How does a small helical protein hold on to a surface made largely of loops, where tyrosines lie among lysines and arginines? The rings call for nonpolar cover, while their charged neighbours need water or an opposite charge. That was the problem posed by this site on the UPF0310 protein SSO2595, from Sulfolobales.

The target's sequence was: MTYWLVPIQEDMWDVIRDKGIYGYKENLEEFIKEGDYIIIYVSKYYAKRYGGKIVGIVKVLSNWYEDQTPIYPEETVRNKGIYIYRVKVEPVVIGECDMKKILDKIRFIEDKGQIAKYLRNAPANLKRPIPESDAKIVEECLKESLLNI

The starting minibinder, 70 residues long, was: SLNDTPAEAKALAQKAFGLMYEDFMEENKGKPGLTLDDFRKFVEDFIDNLGVFISPALFEEVVQEFRPKF

Predicted structure:
């Protein structure tokens, strides 16, 4: 059981959260396995609400499969499969954890002067395991956001 | 998004490219001779990796607004 972090465009979150499908343009089956967890980070570019925030942790429920059916906003606009390598997922915690709030505590971002380097939607970053201690900090941050009074 | 007017699409691109410019400069801090073309390539890589569609005309219009910074 391993933790992973993937950045997404904000408009993909509704599909991931509500339809239980995460998709990517390359096959990640050698890395992200059934029973693993994925931390969902929303890229700050083109975001209206969740930019720069972690919005959830999802559990991977299936092996990777290929599906060209358009389900993401960009795919439906272009009528074309783009994120065709997919897994079934289930949210285990949902919230709004601003990355800036936890930045000084998490270890996977080693150079705090180059944060964007670690949060790009690039294959190398999606193939980097997240330490369990970092995942715990993320989980606590997400749960704290739910208790916001 | 599908419902964005041309003005809304431009405003979103201007904001996004502004944030990318900040990241570009931070990642290249201390390097001499950075050009608009270096920034353009940086933005192209992000657009391709983010799954965001922007028309070539709008992309060029907005990236050119950054020319005075170089």
């Amino acid at each position: 059981m391993t933790y992973w972090l993937v950045p997404i465009q904000e408009d993909m979150w509704d599909v991931i959260r509500d339809k239980g499908i995460y998709g990517y343009k390359e096959n990640l089956e050698e890395f992200i396995k059934e029973g693993d967890y994925i931390i969902i980070y929303v890229s700050k570019y083109y975001a209206k609400r969740y930019g720069g925030k972690i919005v959830g942790i999802v559990k991977v429920l299936s092996n990777w499969y290929e599906d060209q059916t358009p389900i993401y906003p960009e795919e439906t606009v272009r009528n074309k499969g783009i994120y065709i390598y997919r897994v079934k997922v289930e949210p285990v915690v949902i919230g709004e954890c601003d990355m800036k709030k936890i930045l000084d505590k998490i270890r996977f971002i080693e150079d705090k002067g180059q944060i964007a380097k670690y949060l790009r939607n690039a294959p190398a970053n999606l193939k980097r395991p997240i330490p369990e201690s970092d995942a715990k900090i993320v989980e606590e941050c997400l749960k704290e956001s739910l208790l916001n009074i | 998004s599908l419902n964005d007017t041309p003005a809304e699409a431009k405003a979103l691109a201007q904001k996004a490219f502004g944030l990318m410019y900040e990241d570009f400069m931070e990642e290249n801090k201390g390097k001499p001779g950075l050009t608009l073309d270096d920034f353009r390539k940086f933005v192209e890589d992000f657009i391709d990796n983010l799954g965001v569609f922007i028309s070539p005309a709008l992309f060029e219009e907005v990236v050119q607004e950054f020319r005075p910074k170089f």

None of these binders was made or tested, so every structure and outcome is a prediction.

At the outset, the binder's first helix laid Leu12, Ala16, Leu19 and Met20 over the target's Tyr45 and Tyr46, while its Asp23 and Glu27 formed salt bridges with the target's Lys44 and Arg120, respectively. The second helix brought Phe46 and Leu50 against the same Tyr45. Each step changed the best design so far and was judged against it.

The first step combined Asn49 to Asp with Phe53 to Leu, and predicted affinity increased. In the loop after the second helix, Phe53 had only grazed the target's Glu74, whereas leucine settled against both Glu74 and Val77. Asp49 kept a backbone hydrogen bond to the target's Asn121 but gave up the bond to Lys25. The closer loop packing may explain the gain, though neither substitution was tried alone. Both were carried forward.

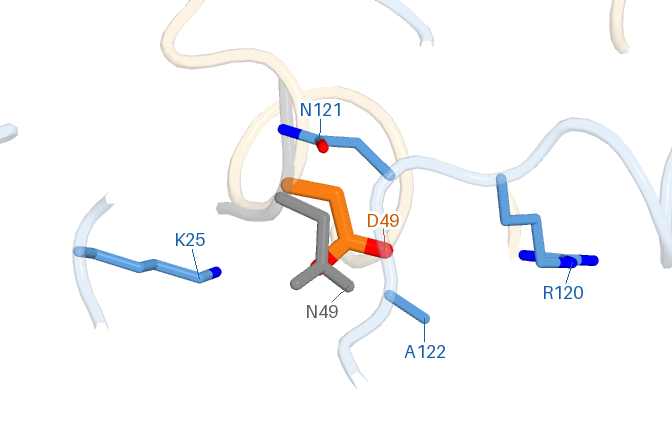
Asn49 to Asp, with the old side chain gray, the new one orange, and the target's Lys25, Arg120 and Asn121 blue. These views use one predicted model apiece and draw its polar contacts as dashes; the description keeps to bonds found in a majority of the models.

With Ala13 to Ile and Leu50 to Thr, the modelled interface bound far worse. Leu50 had by now been resting against the target's Ile8 and Ser43, which the shorter threonine no longer reached, and the binder's Leu53 came away from Glu74 and Val77. Ile13, in the first helix, found no lasting partner.

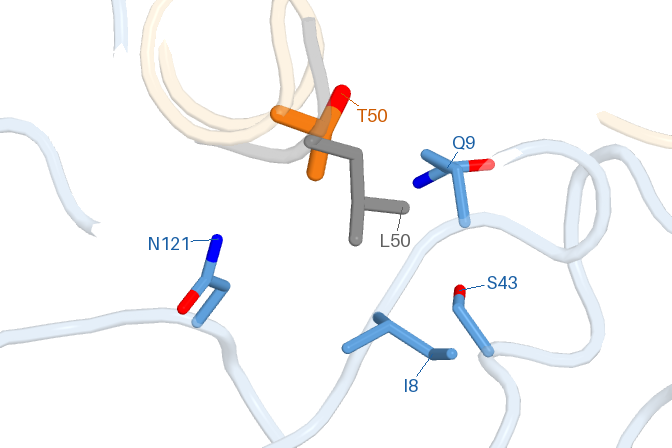
Leu50 to Thr beside the target's Ile8, Gln9, Ser43 and Asn121.

Ala16 to Ser with Leu50 to Phe gave what was predicted to be a far poorer binder. Ala16 had sat against the target's tyrosine pair, and Leu50 against Ile8 and Ser43. The variant could not be placed reliably on the target, so there were no new contacts to explain the loss.

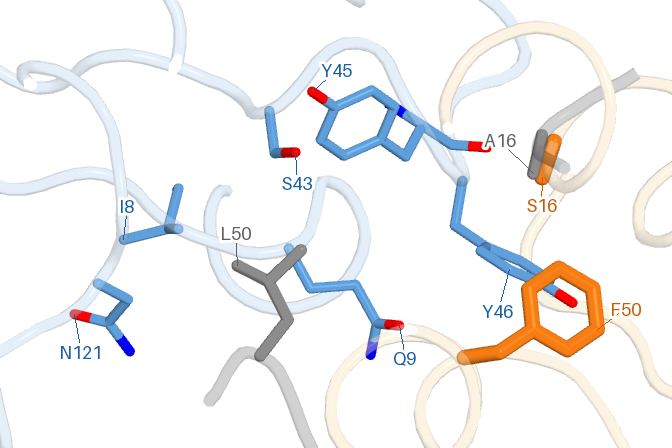
Leu50 to Phe and Ala16 to Ser, laid onto the earlier design's pose, near the target's Ile8, Ser43, Tyr45 and Tyr46.

Carrying Leu2 to Asp and Leu50 to Asp, the binder was expected to attach about as firmly as before. Position 2 let go of the target's Val77. Asp50 left Ile8 and Ser43 but hydrogen-bonded to the backbone of the target's Asn121, so a polar contact may have made up for lost packing. Neither substitution was kept.

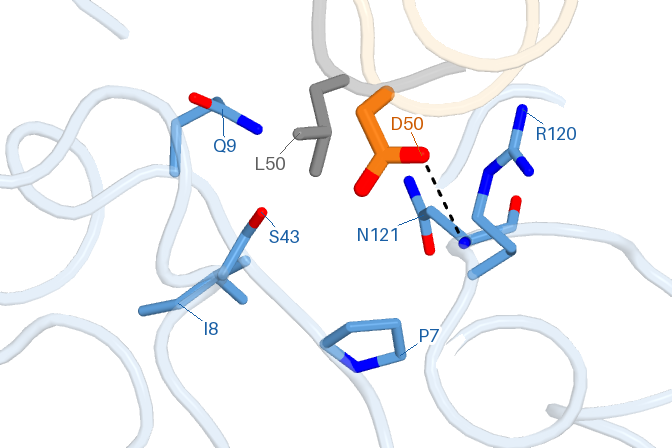
Leu50 to Asp among the target's Ile8, Ser43, Arg120 and Asn121.

According to the prediction, the variant with Leu50 to Gly and Gly51 to Asn bound far worse. Glycine had no side chain to offer the target's Ile8 and Ser43, although Asn51 gained contact with Gln9. Moving a glycine from the loop into the helix may also have unsettled the binder's backbone.

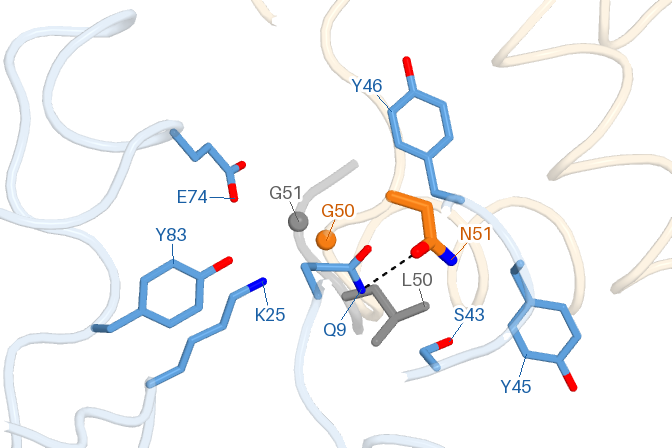
Leu50 to Gly and Gly51 to Asn near the target's Gln9, Lys25, Ser43 and Tyr83.

With Leu12 to Phe and Leu19 to Lys, computed binding went down sharply. Leu12 had touched the target's Tyr46 and Lys48, and Leu19 its Lys44 and Tyr45. No dependable complex emerged for the variant, so repulsion between the new lysine and the target's Lys44 was only a plausible guess.

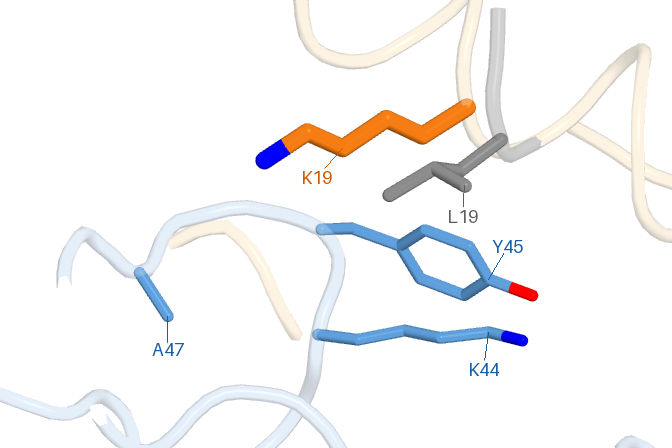
Leu19 to Lys with the target's Lys44, Tyr45 and Ala47.

Following Leu12 to Arg and Phe42 to Pro, predicted affinity decreased. Arg12 still lay against the target's Tyr46, but it put a positive charge near the target's Lys48, which lost its salt bridge to the binder's Asp4. Phe42 had only brushed the target's Arg120, yet proline, lacking a backbone amide hydrogen, may have strained the second helix.

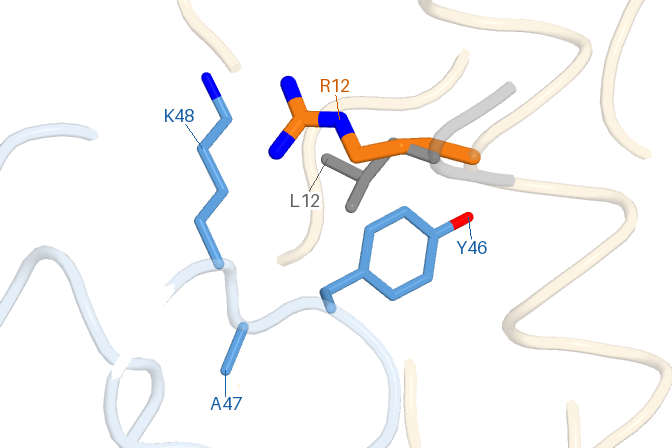
Leu12 to Arg beside the target's Tyr46, Ala47 and Lys48.

The next step brought Ala16 to Ser, Phe46 to Ile and Val52 to Phe, and the modelled interface bound better. Serine preserved alanine's packing on the target's tyrosines and added a hydrogen bond to the backbone of Tyr46. Ile46 kept the target's Tyr45 and Arg120 as partners, while Phe52 reached beyond Tyr46 to Gln9 and Tyr45. The credit could not be divided, but serine at 16 was evidently tolerable in this company. All three were carried forward.

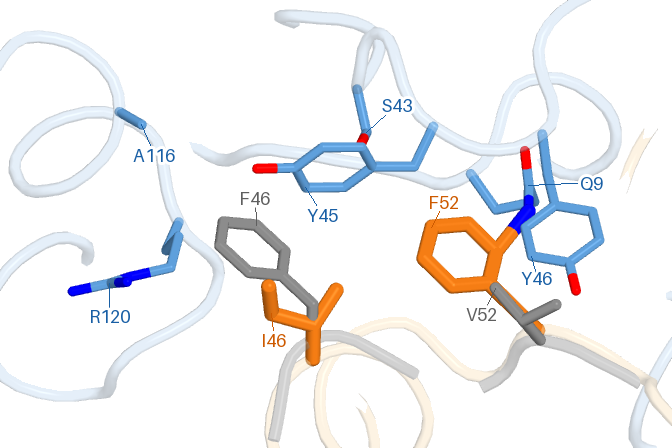
Val52 to Phe and Phe46 to Ile with the target's Gln9, Tyr45, Tyr46 and Arg120.

Glu26 to Phe with Glu27 to Phe made a far poorer binder in the prediction. Both rings found packing along the target's stretch from Gly113 to Lys117, but position 26 lost its backbone hydrogen bond to Gln114, and position 27 its salt bridge to Arg120. Although the binder's Asp49 picked up that arginine, nonpolar bulk seemed a poor exchange for acids facing so basic a patch.

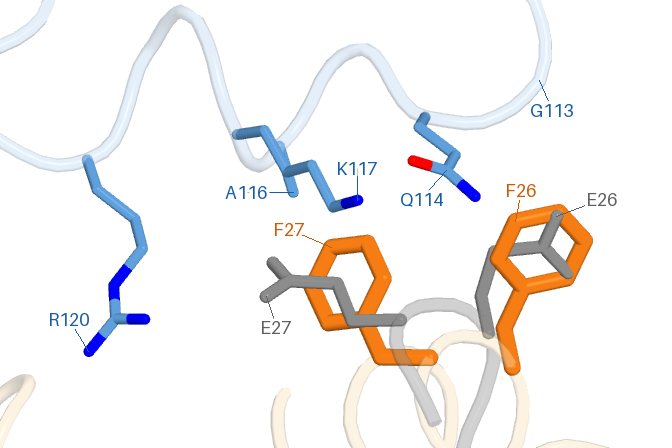
Glu27 to Phe and Glu26 to Phe near the target's Gly113, Gln114, Lys117 and Arg120.

Carrying Asp23 to Gln and Leu53 to Ala, the binder was expected to attach far less firmly. Neutral glutamine still touched the target's Ala116, but made neither the salt bridge to Lys44 nor the hydrogen bond to Tyr45. Ala53 traded packing on the target's Glu74 and Val77 for a backbone hydrogen bond to Glu74. Either loss could have mattered.

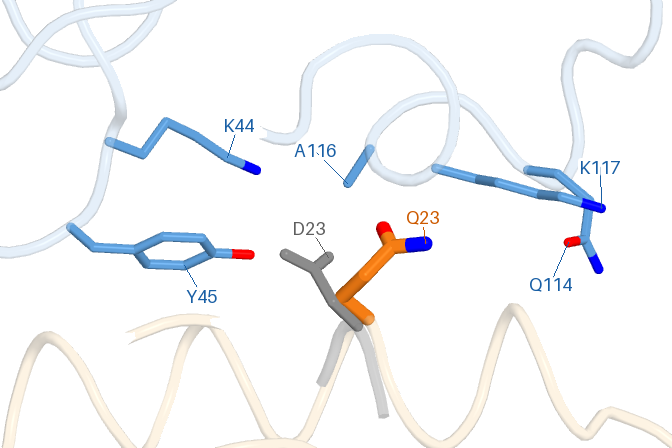
Asp23 to Gln beside the target's Lys44, Tyr45 and Ala116.

According to the prediction, the variant with Asp48 to Lys and Phe52 to Leu bound better than the best design so far. The binder's position 48 held the target's Lys25 through its backbone, both before and after. Leu52 kept the target's Gln9 and Tyr46 but released Tyr45, which the binder's Leu50 now touched. Perhaps the smaller side chain let its neighbour settle in, though the contacts gave no firm explanation. Both substitutions were carried forward.

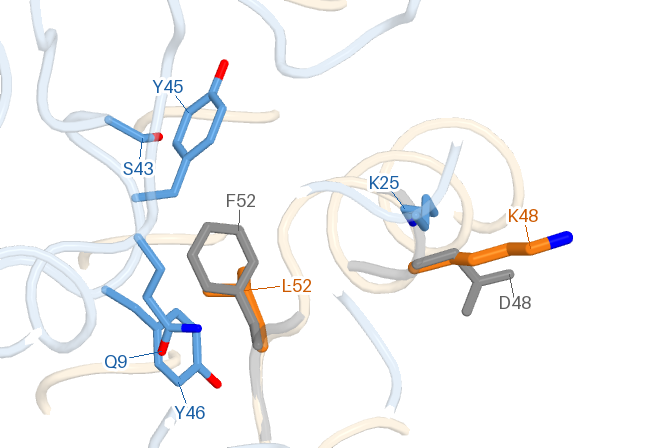
Phe52 to Leu and Asp48 to Lys with the target's Gln9, Lys25, Tyr45 and Tyr46.

With Ser16 to Phe, Glu26 to Tyr and Leu50 to Gln, computed binding fell steeply, and the binder's placement was too uncertain to read. Ser16 had been close enough to bond with the backbone of the target's Tyr46, so a ring there may not have fitted. The step also replaced a leucine nestled among the target's Ile8, Ser43, Tyr45 and Asn121.

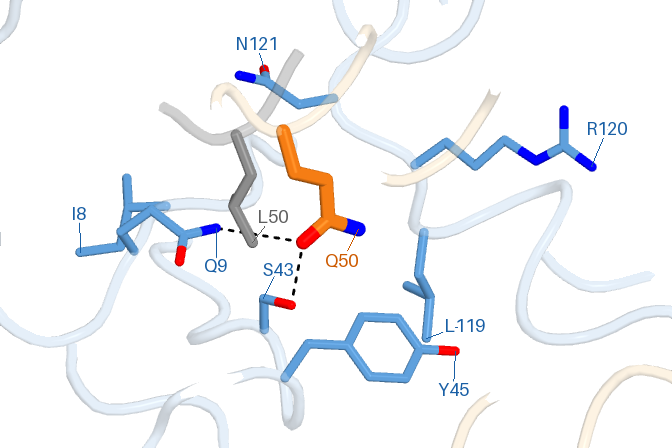
Leu50 to Gln among the target's Ile8, Ser43, Tyr45 and Asn121.

After Ala13 to Tyr, Asp23 to Tyr and Glu27 to Thr, predicted affinity decreased greatly. There was no trustworthy arrangement to inspect. Ala13 had scarcely met the target, but the two acids had paired with its Lys44 and Arg120, making their removal a reasonable suspect.

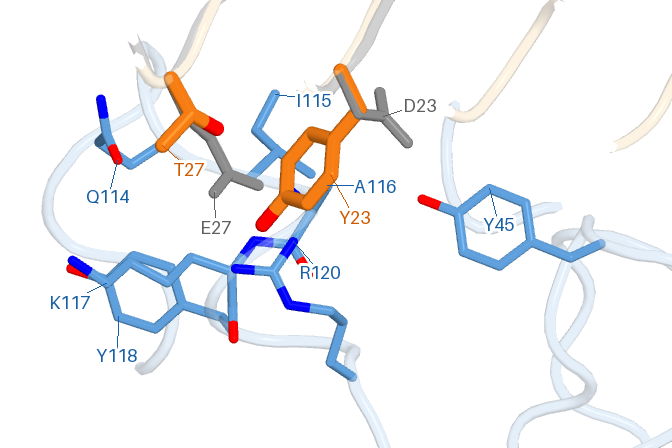
Asp23 to Tyr and Glu27 to Thr, laid onto the earlier design's pose, near the target's Tyr45, Ala116, Lys117 and Arg120.

For the variant with Leu12 to Tyr, Asp23 to Leu and Asp49 to Gln, the modelled interface bound far worse, again without a credible docking. Leucine could not supply the charge or hydrogen bond that Asp23 had offered the target's Lys44 and Tyr45. Every replacement of Asp23 had now accompanied a large loss, though always alongside other substitutions.

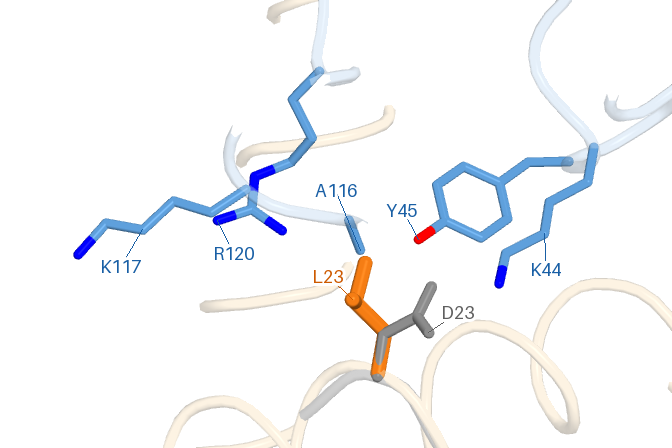
Asp23 to Leu, laid onto the earlier design's pose, beside the target's Lys44, Tyr45 and Ala116.

Ser16 to Asp with Glu27 to Asp was predicted to give a far poorer binder. Asp16 still bonded to the backbone of the target's Tyr46, and Asp27 still paired with Arg120, though it no longer packed against Gln114 and Lys117. Farther off, the binder's Leu50 and Gly51 lost their backbone hydrogen bonds to the target's Gln9. Keeping the local bonds with side chains of different length may have shifted the whole binder.

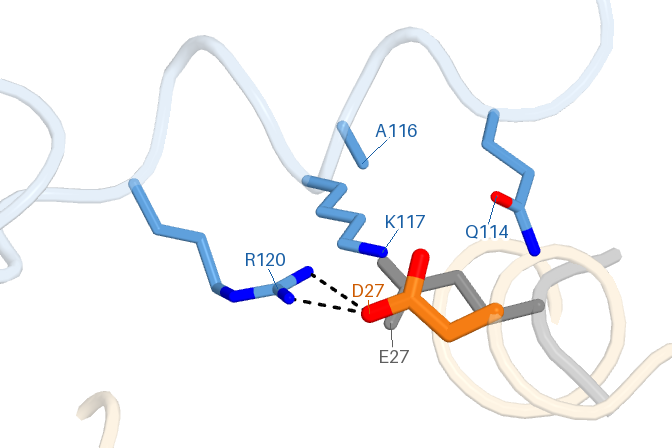
Glu27 to Asp with the target's Gln114, Ala116, Lys117 and Arg120.

Carrying Asp49 to Tyr and Leu50 to Tyr, the binder was expected to attach less firmly. Yet Tyr49 added contact with the target's Pro123, while Tyr50 reached Pro7 and Arg120 and bonded to the backbones of Leu119 and Asn121. Against that, binder positions 50 and 51 lost their bonds to the target's Gln9, and a negative charge was gone. The contacts alone did not explain why the balance was unfavorable.

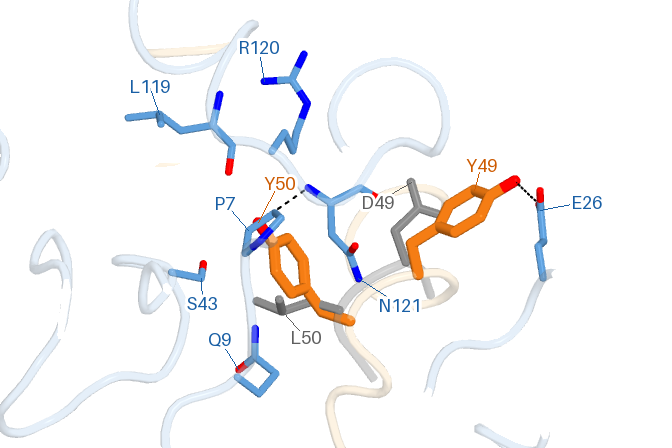
Leu50 to Tyr and Asp49 to Tyr near the target's Pro7, Gln9, Leu119 and Asn121.

According to the prediction, the variant with Asp4 to Gly and Leu50 to Phe bound about as well as the best design so far. Gly4 gave up the salt bridge to the target's Lys48. Phe50 kept leucine's packing and extended it to the target's Pro7 and Arg120, but the backbone bonds to Gln9 disappeared. Gains and losses may have cancelled, and neither substitution was kept. Phe50 had fared far worse earlier, so its context apparently mattered.

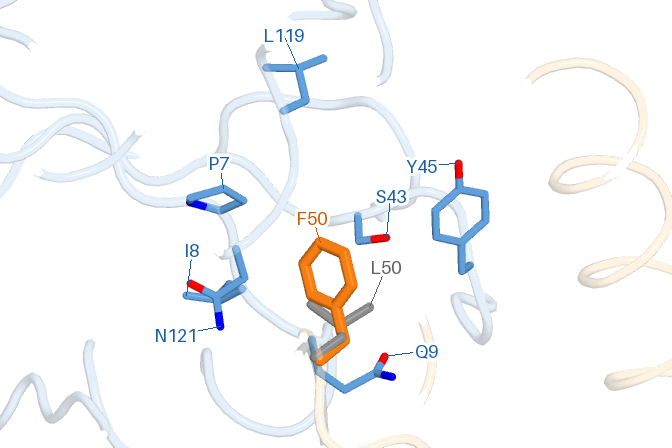
Leu50 to Phe among the target's Pro7, Ile8, Gln9, Ser43 and Tyr45.

With Leu12 to Val, Asp49 to Ser and Leu52 to Asn, computed binding went down. Val12 stayed on the target's Tyr46, and Ser49 added a hydrogen bond to the backbone of its Asn121. Polar Asn52, however, lost leucine's hold on the target's Gln9 and Tyr46, and neighbouring binder residues shed contacts too, suggesting that the loop had loosened.

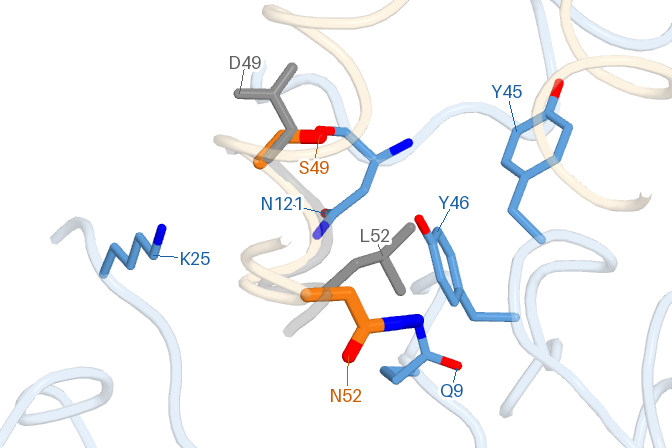
Leu52 to Asn and Asp49 to Ser with the target's Gln9, Tyr46 and Asn121.

The best design overall therefore carried Ala16 to Ser, Phe46 to Ile, Asp48 to Lys, Asn49 to Asp, Val52 to Leu and Phe53 to Leu. It was predicted to bind far better than the start, with a confidently modelled interface.

Its sequence was: SLNDTPAEAKALAQKSFGLMYEDFMEENKGKPGLTLDDFRKFVEDIIKDLGLLISPALFEEVVQEFRPKF

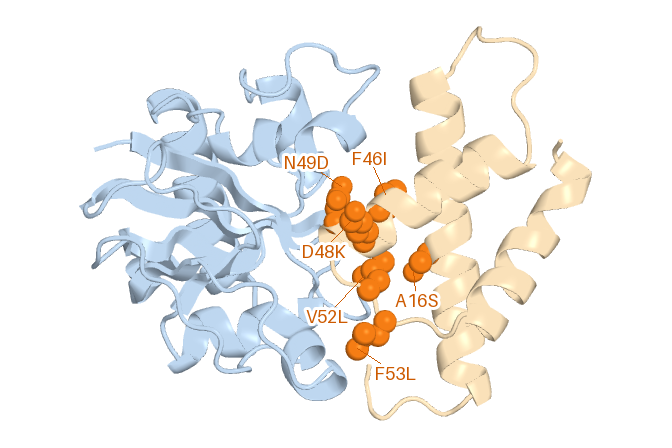
The whole final complex, with the target pale blue, the binder pale orange, and side chains that differ from the start as orange spheres.

So what did this target want? Along the binder's first helix, the predictions favored nonpolar side chains at 12, 19 and 20 over the target's Tyr45 and Tyr46, with a small, neutral residue such as serine at 16. They favored aspartate at 23 for the target's Lys44 and Tyr45, and glutamate at 27 for its Arg120.

In the second helix and following loop, they favored isoleucine at 46 and leucines at 50, 52 and 53, with the backbone placed to bond with the target's Gln9. Position 50 followed no simple rule: aspartate and phenylalanine each appeared in a variant that held level, but no variant replacing its leucine came out ahead.

Because substitutions always came in groups, the warnings were inferences too. The predictions leaned against positive charge at binder positions 12 and 19, bulk or charge at 16, proline in the second helix, and a polar residue at 52. Most consistently, they disfavored variants that gave up Asp23 or Glu27, the acids that met the charged rim around the target's tyrosines.